# Side-chain swaps in a nanobody against a DUF45 protein

The starting design is a 116-residue nanobody modelled against a bacterial DUF45 domain-containing protein.

Target sequence: MLQSLLKTEIIRLLPKWEKITDLHPTSWQTKYMTFRWGTCNTKIGKIWFNVQLAKRTPECLEYVILHELIHLIEKSHNERFVSFMDKYMPMWR

Starting nanobody: EVKLVESGGGLVQPGGSLRLSCAASGSSSYLWFMGWYRQTPGKQRDLVADILGFGAASYGDSVKGRFTISRDNTKNTVYLQMNSLKPEDTAVYYCYGTDLSQTHYWGQGTQVTVSS

In silico complex, binder last:
Amino acid sequence: MLQSLLKTEIIRLLPKWEKITDLHPTSWQTKYMTFRWGTCNTKIGKIWFNVQLAKRTPECLEYVILHELIHLIEKSHNERFVSFMDKYMPMWR
Amino acid sequence: EVKLVESGGGLVQPGGSLRLSCAASGSSSYLWFMGWYRQTPGKQRDLVADILGFGAASYGDSVKGRFTISRDNTKNTVYLQMNSLKPEDTAVYYCYGTDLSQTHYWGQGTQVTVSS
């Protein structure tokens, strides 16, 4: 199943970015989303990943992983959020 | 607000080539993710190809080896080079993009018809 394959990739890649950033969600899950690649519930620290990521490159998944991890410490897409993206993934643009 | 404008569609014979372009204009939002979907009547949109800002690309299985996606970040434009076209490639091709806030943008579509 595409969802199983995506979960395997998240299990492989999420710990890498947790180590790089020292940011740790309490939990994560996958689901189908029409309008988002991922979401983060910052109150409980849960990240949701769109199952559609299973059909994309690992680099796309890594972008979404980092994007949602940063939401644990910055809720808005402001200058501070962008500075974390630039720090941890300077090639993201 | 970001606008996506496709061009380059048309009628082509089997085995022929077309190059689609999609220019993004409007707000200063960066589209870190851009690509192409296609749709035949009565069916859902299918992934054709997509590409990250630094050039990592994904392709639908039916177009691998025949289509190439690229982008020019200085022009905010994504391109789809379609070679070895087949009648089953006939569809409306939609440009698609996603900004940092994960807002999705869609173009109006351009018709590609592969027929003798």
């Amino acid at each position: 199943m595409l969802q199983s394959l995506l979960k395997t990739e998240i299990i492989r890649l999420l710990p890498k970015w947790e180590k790089i950033t020292d940011l740790h969600p309490t939990s994560w899950q996958t689901k189908y989303m029409t309008f988002r690649w991922g979401t983060c519930n910052t109150k409980i620290g849960k990240i949701w990943f769109n199952v559609q990521l299973a059909k994309r490159t690992p680099e796309c998944l890594e972008y979404v992983i980092l994007h949602e991890l940063i939401h644990l410490i910055e809720k808005s897409h402001n200058e501070r959020f962008v500075s974390f993206m630039d720090k941890y993934m300077p090639m993201w643009r | 607000e970001v606008k996506l404008v496709e061009s380059g569609g048309g009628l082509v014979q089997p085995g022929g080539s077309l190059r689609l372009s999609c220019a993004a204009s409007g707000s200063s939002s960066y589209l870190w993710f851009m690509g192409w979907y296609r749709q035949t009547p009565g069916k859902q949109r299918d992934l054709v190809a997509d590409i990250l800002g630094f050039g990592a690309a994904s392709y639908g299985d039916s177009v691998k080896g025949r289509f190439t996606i690229s982008r020019d970040n200085t022009k905010n434009t994504v391109y789809l080079q379609m070679n070895s076209l087949k009648p089953e490639d006939t569809a409306v091709y939609y440009c698609y993009g996603t900004d940092l806030s994960q807002t999705h943008y869609w173009g109006q579509g351009t018709q590609v018809t592969v027929s003798s």

Every structure and binding outcome here is a computed prediction, not a measurement. Numbering runs sequentially along each chain, without an antibody scheme.

In CDR1, Tyr30 lies against target Trp92 and Arg93, while Trp32 and Phe33 cover target Trp37 and Cys60. Framework Tyr37 and CDR2 Asp50 hold target Arg56 by a hydrogen bond and a salt bridge. CDR3 reaches from target Phe35 to His77 and Phe81, with Gln102 hydrogen-bonding to target Glu68.

Each design is built on, and compared with, the best so far, called the template. Swapped residues always belong to the nanobody.

## Phe54 to Trp and Ser101 to Arg

Problem: What follows from enlarging Phe54 to Trp in CDR2 and Ser101 to Arg in CDR3?

Solution: Predicted affinity rises, and this design becomes the template. Phe54 touches target Glu59 and Met91, whereas Trp spreads across Tyr63, Met89, Met91 and Trp92, a nonpolar patch that plausibly suits a larger ring. Arg101 stays against target His77 but loses serine's backbone hydrogen bond to Arg36. Neither swap can be credited alone.

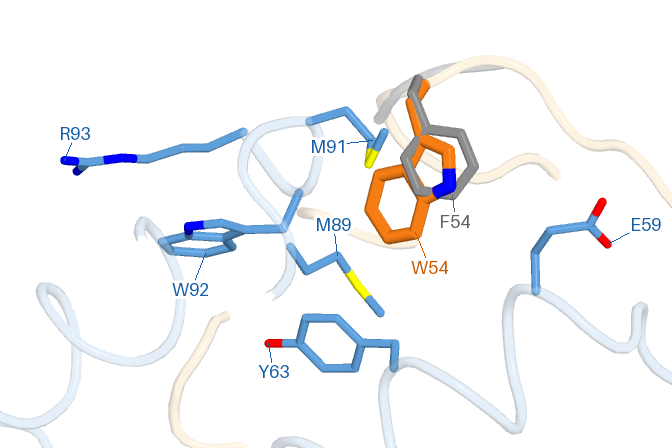
Phe54 to Trp near target Tyr63, Met91 and Trp92, with the old side chain gray, the new orange and target residues blue. The close-ups each come from a single predicted structure, whose polar contacts are dashed; only those that persist from model to model count as bonds in the text.

## Leu100 to Glu

Problem: How does CDR3 respond to swapping Leu100 to Glu?

Solution: Predicted affinity falls sharply, so leucine stays. Leu100 nestles against target His77, Phe81 and Trp92, and its backbone hydrogen-bonds to His67. The glutamate design cannot be placed reliably, but burying a charge among those rings is probably costly.

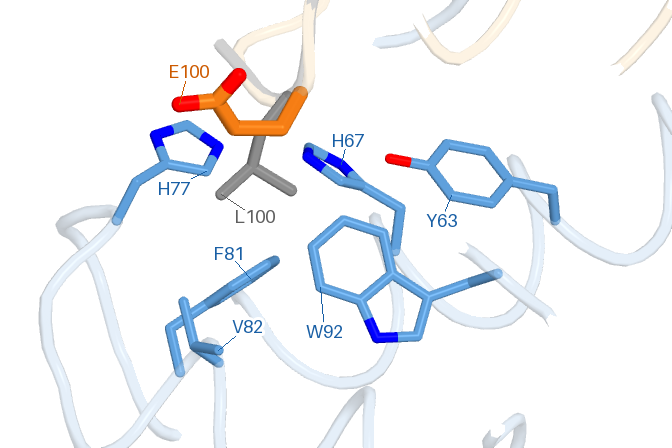
Leu100 to Glu near target His77, Phe81 and Trp92.

## Ala56 to Gly and Tyr96 to Ile

Problem: What comes of trimming Ala56 to Gly and Tyr96 to Ile?

Solution: Predicted affinity holds about level, and the template stands. Ala56 in CDR2 rests on target Thr57 and Glu59, while glycine only brushes Thr57. Tyr96 in CDR3 grazes target Arg56, and isoleucine finds no lasting partner. Both positions appear peripheral.

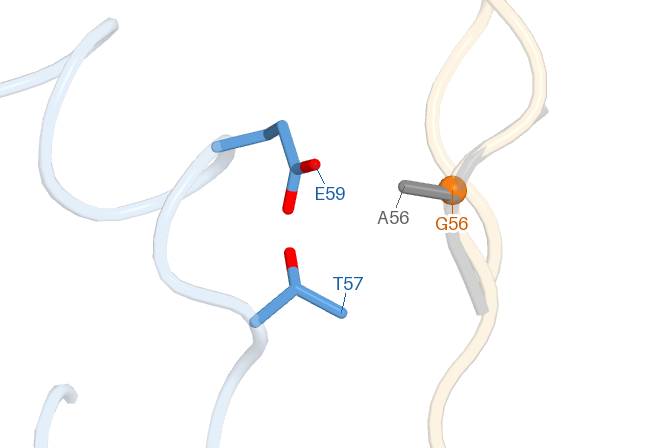
Ala56 to Gly beside target Thr57 and Glu59.

## Ser58 to Pro

Problem: What does swapping Ser58 to Pro do in CDR2?

Solution: It is expected to hurt badly and is dropped. Serine only skims target Lys55, Arg56 and Thr57, so lost contacts explain little. The proline design has no dependable pose, perhaps because proline's ring constrains the backbone and removes its amide hydrogen.

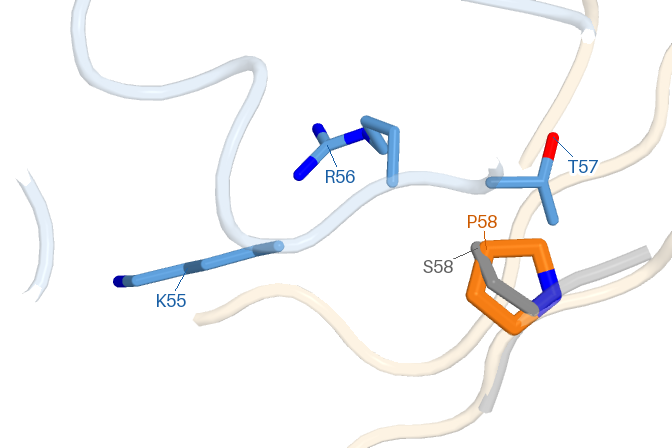
Ser58 to Pro near target Lys55, Arg56 and Thr57.

## Leu100 to Ile

Problem: Does changing Leu100 to Ile, its isomer, matter?

Solution: The swap is expected to help and joins the template. Isoleucine keeps the backbone bond to target His67 and the packing on Phe81 and Trp92, though it leaves His77 in this model. Nanobody Ser58 also gains a hydrogen bond to the target's Thr57 backbone. Branching nearer the backbone may settle the loop, but the contacts give no clear reason.

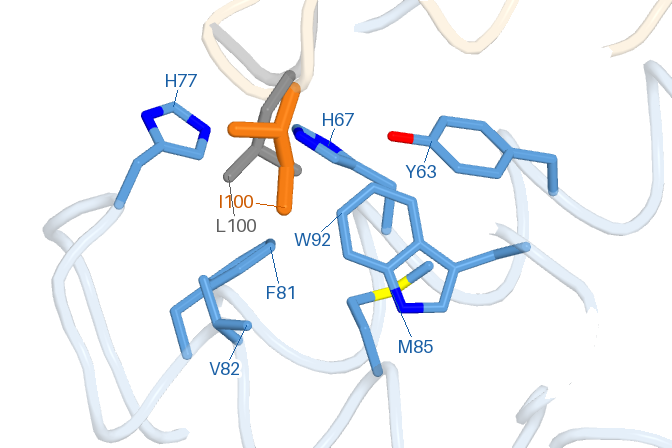
Leu100 to Ile among target His67, Phe81 and Trp92.

## Phe33 to Ile and Leu52 to Thr

Problem: What happens on shrinking Phe33 to Ile and Leu52 to Thr?

Solution: Predicted affinity barely moves, and neither swap is kept. Phe33 covers target Trp37, Arg56 and Cys60, and Leu52 covers Glu59 and Cys60; their replacements make only glancing contact. Nanobody Trp32 loses a hydrogen bond to target Tyr63. New contacts from nanobody Tyr96 to target Arg56 and from Gln102 to target Trp37 may compensate.

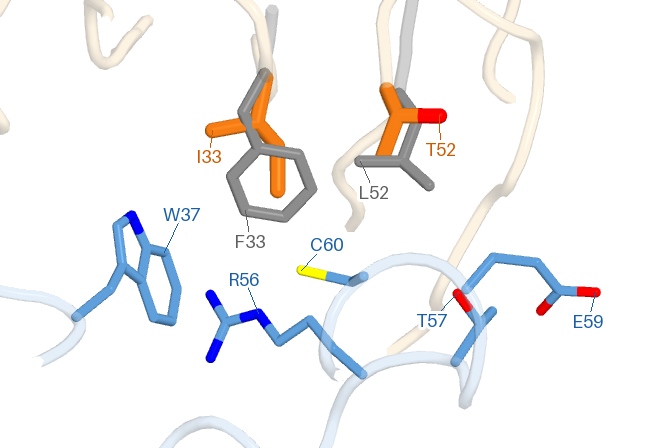
Phe33 to Ile and Leu52 to Thr near target Trp37, Arg56 and Cys60.

## Tyr30 to Asn and Ser58 to Glu

Problem: How does Tyr30 to Asn fare alongside Ser58 to Glu?

Solution: Predicted affinity falls steeply, leaving the template unchanged. Tyr30 packs against target Trp92 and Arg93 and bonds to the Trp92 backbone, but asparagine just grazes Arg93. Glu58 preserves serine's contacts with target Arg56 and Thr57. The missing ring is the likelier cause, although nanobody Trp32, Leu47 and Ala56 also lose contacts.

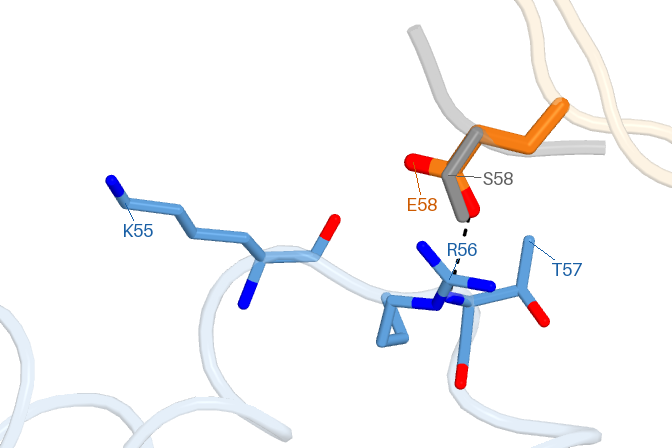
Ser58 to Glu beside target Lys55, Arg56 and Thr57.

## Phe33 to Thr and Tyr96 to Phe

Problem: What results from pairing Phe33 to Thr with Tyr96 to Phe?

Solution: The pair is expected to hurt greatly and is discarded. Threonine leaves target Arg56 and Cys60 and scarcely reaches Trp37, while position 96 remains marginal. Nanobody Trp32 and Ser58 lose their bonds to target Tyr63 and Thr57. Since the Ile33 design holds level with similarly sparse contact, threonine's polarity may matter more than its size.

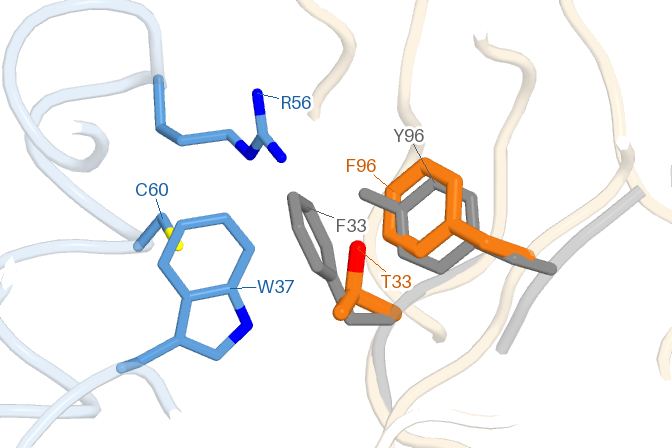
Phe33 to Thr and Tyr96 to Phe near target Trp37, Arg56 and Cys60.

## Tyr30 to Phe and Phe33 to Met

Problem: How does CDR1 take Tyr30 to Phe with Phe33 to Met?

Solution: Predicted affinity rises markedly, and both swaps enter the template. Phe30 still lies on target Trp92 and Arg93, without tyrosine's hydrogen bond. Met33 keeps target Trp37 and gives up Arg56 and Cys60. Fewer contacts do not explain a gain; flexible methionine may fit Trp37 more comfortably, but neither swap is isolated.

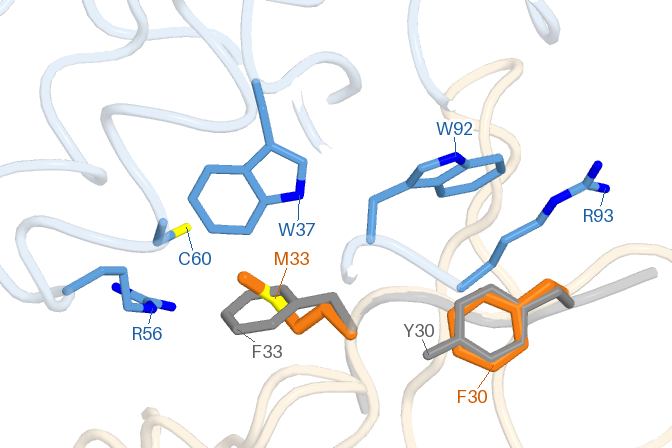
Phe33 to Met and Tyr30 to Phe near target Trp37, Trp92 and Arg93.

## Ile100 to Glu

Problem: What does Ile100 to Glu do in this template?

Solution: Predicted affinity falls, and isoleucine remains. Glutamate retains the backbone bonds to target His67 and His77 and touches Trp92, but loses the packing isoleucine has here on His77 and Phe81. As with Leu100 to Glu, the site seems to prefer a hydrocarbon side chain.

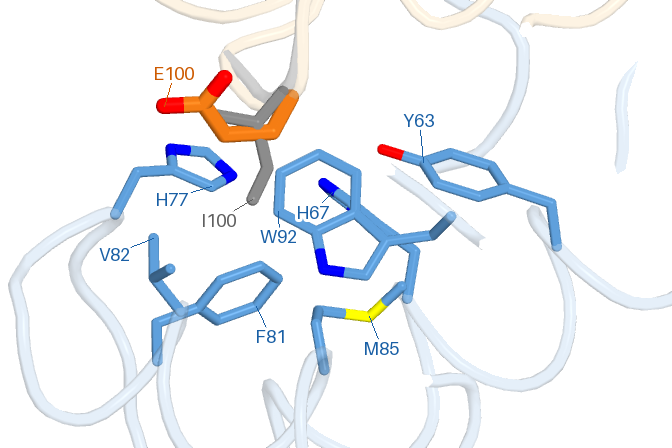
Ile100 to Glu near target His77, Phe81 and Trp92.

## Phe30 to Gln and Trp54 to Ile

Problem: What follows from swapping Phe30 to Gln and Trp54 to Ile?

Solution: A large fall in predicted affinity rules the pair out. Gln30 keeps only target Arg93, and Ile54 trades target Tyr63 and Trp92 for Glu59 while retaining Met91. Both positions thus release Trp92, which suggests that aromatic cover of this residue matters.

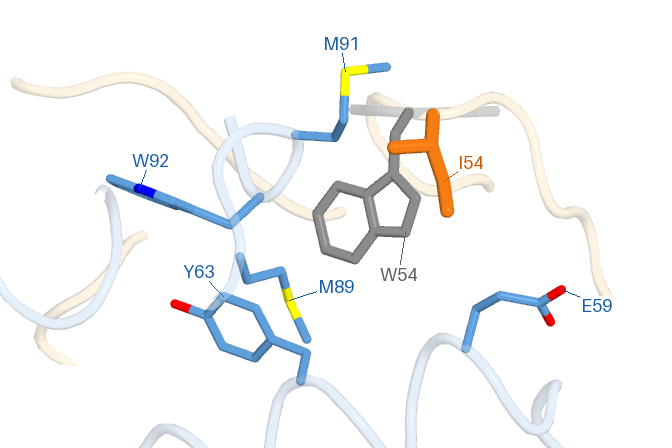
Trp54 to Ile near target Tyr63, Met91 and Trp92.

## Phe30 to Asp and Trp32 to Phe

Problem: What is the effect of Phe30 to Asp with Trp32 to Phe?

Solution: These swaps are expected to hurt severely, so the template stays. Asp30 still touches target Trp92 and forms a salt bridge with Arg93. Phe32 keeps packing on target Tyr63 but loses Trp37, Cys60 and tryptophan's hydrogen bond to Tyr63. The salt bridge, probably exposed to water, does not appear to repay the losses.

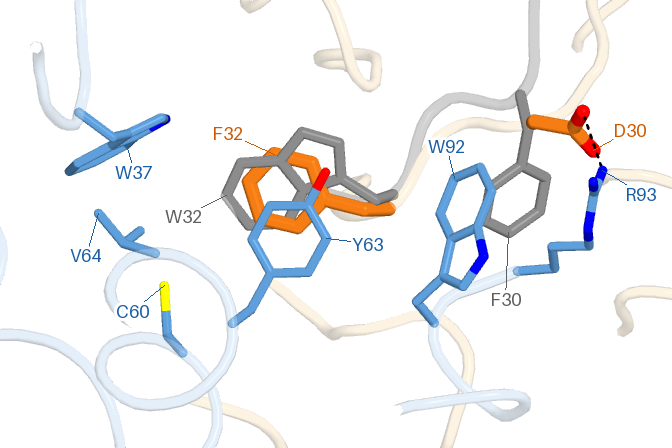
Trp32 to Phe and Phe30 to Asp near target Trp37, Tyr63 and Arg93.

## Trp32 to Glu

Problem: How does Trp32 to Glu perform on its own?

Solution: Predicted affinity falls a long way, and tryptophan is retained. Glutamate still touches and hydrogen-bonds to target Tyr63, yet abandons Trp37 and Cys60. The bond alone is evidently insufficient, and tryptophan's broad nonpolar face probably supplies much of its value.

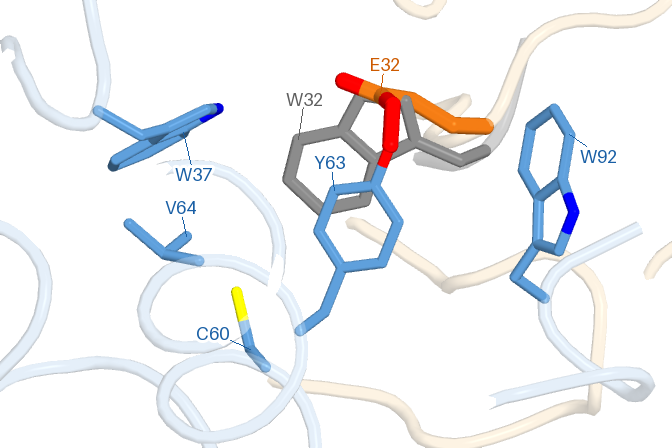
Trp32 to Glu near target Trp37, Cys60 and Tyr63.

## Tyr96 to Ile

Problem: What does Tyr96 to Ile do without a second swap?

Solution: Predicted affinity is essentially unchanged, and the template keeps tyrosine. Tyr96 hydrogen-bonds to target Trp37 here, whereas isoleucine makes no persistent contact. That bond seems to contribute little.

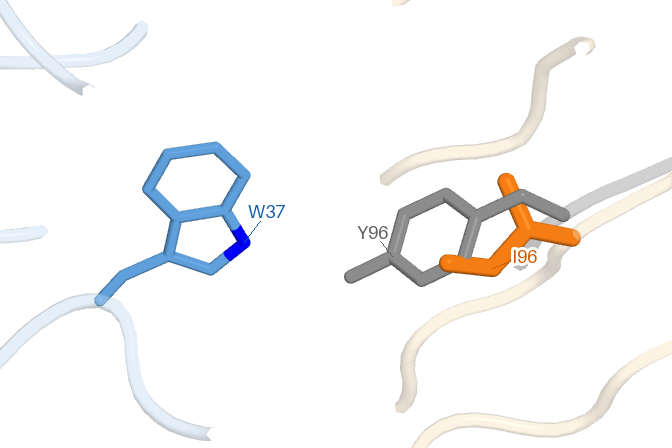
Tyr96 to Ile beside target Trp37.

## Tyr96 to Asn and Arg101 to Gly

Problem: How does CDR3 handle Tyr96 to Asn with Arg101 to Gly?

Solution: The combination is expected to hurt and is set aside. Asn96 loses the bond to target Trp37, and Gly101 replaces arginine's packing on target His77 with faint contact there and at Arg36. Because Ile96 sheds the same bond harmlessly, suspicion falls on glycine, which may also loosen the loop, though asparagine could contribute.

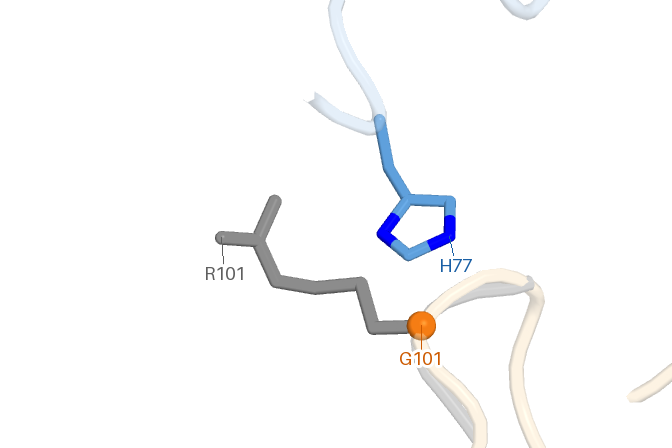
Arg101 to Gly beside target His77.

## Trp32 to Phe and Trp54 to Gly

Problem: What comes of swapping Trp32 to Phe and Trp54 to Gly?

Solution: Predicted affinity falls heavily, and both tryptophans stay. Phe32 touches target Tyr63 and Trp92 but gives up Trp37, Cys60 and the hydrogen bond. Gly54 leaves target Tyr63 and Trp92 and hardly meets Met91. Either loss of buried surface could account for the drop.

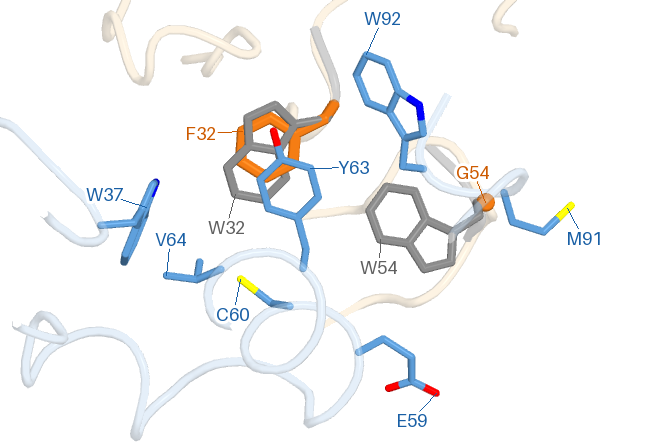
Trp32 to Phe and Trp54 to Gly near target Trp37, Tyr63, Met91 and Trp92.

## Phe30 to Tyr and Tyr96 to Met

Problem: What happens with Phe30 to Tyr and Tyr96 to Met?

Solution: Predicted affinity falls, and the template is kept. Tyr30 packs as phenylalanine does and restores the bond to the target's Trp92 backbone. Met96 loses its hold on target Trp37, and nanobody His104 parts from target Phe35. The regained bond brings no net benefit, but the blame cannot be assigned to one swap.

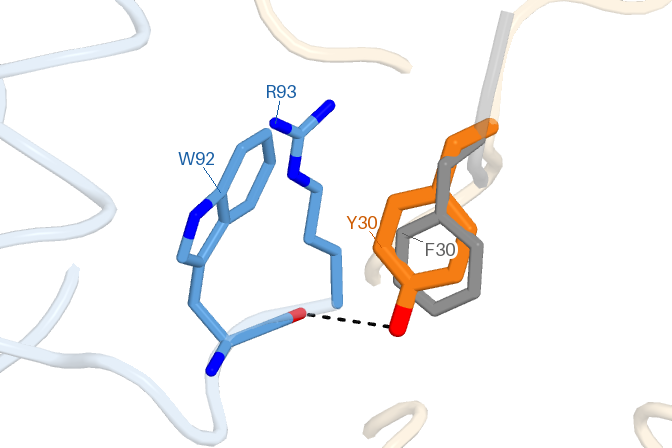
Phe30 to Tyr beside target Trp92 and Arg93.

## What the target wants

The best design overall carries Tyr30 to Phe, Phe33 to Met, Phe54 to Trp, Leu100 to Ile and Ser101 to Arg. Its predicted affinity is far above the start's, and its interface is modelled with confidence.

Final nanobody: EVKLVESGGGLVQPGGSLRLSCAASGSSSFLWMMGWYRQTPGKQRDLVADILGWGAASYGDSVKGRFTISRDNTKNTVYLQMNSLKPEDTAVYYCYGTDIRQTHYWGQGTQVTVSS

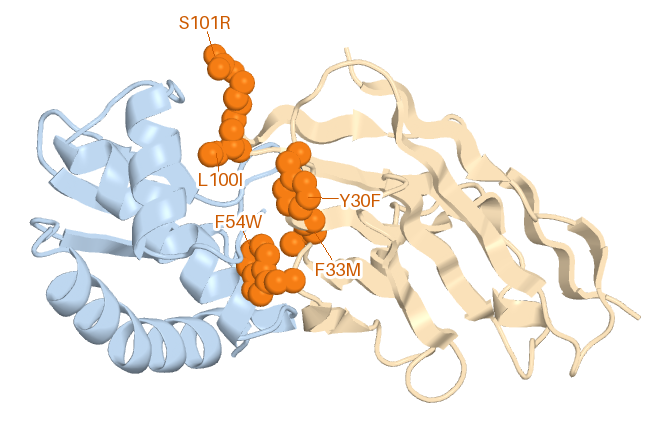
The final complex, with the target pale blue, the nanobody pale orange and side chains differing from the start as orange spheres.

The predictions favor nonpolar cover of the target's aromatic residues. Nanobody Trp32 spans target Trp37, Cys60 and Tyr63, while Phe30 and Trp54 both meet target Trp92. Position 100 suits isoleucine against target Phe81 and Trp92, position 33 suits methionine against target Trp37, and Arg101 rests on target His77.

Polar contacts complete the modelled interface: nanobody Tyr37 and Asp50 hold target Arg56, Asp61 pairs with target Lys55, and Gln102 and His104 bond to the target backbone between Phe35 and Gly38. These positions go unvaried, so their importance is untested.

The predictions disfavor glutamate at nanobody position 32 or 100 and proline at 58. From paired swaps, they also argue against small or polar replacements at 30 and 54, threonine at 33 and glycine at 101. Glycine at 56 and isoleucine at 96 appear tolerated. An added hydrogen bond or salt bridge is not expected to make up for lost nonpolar packing.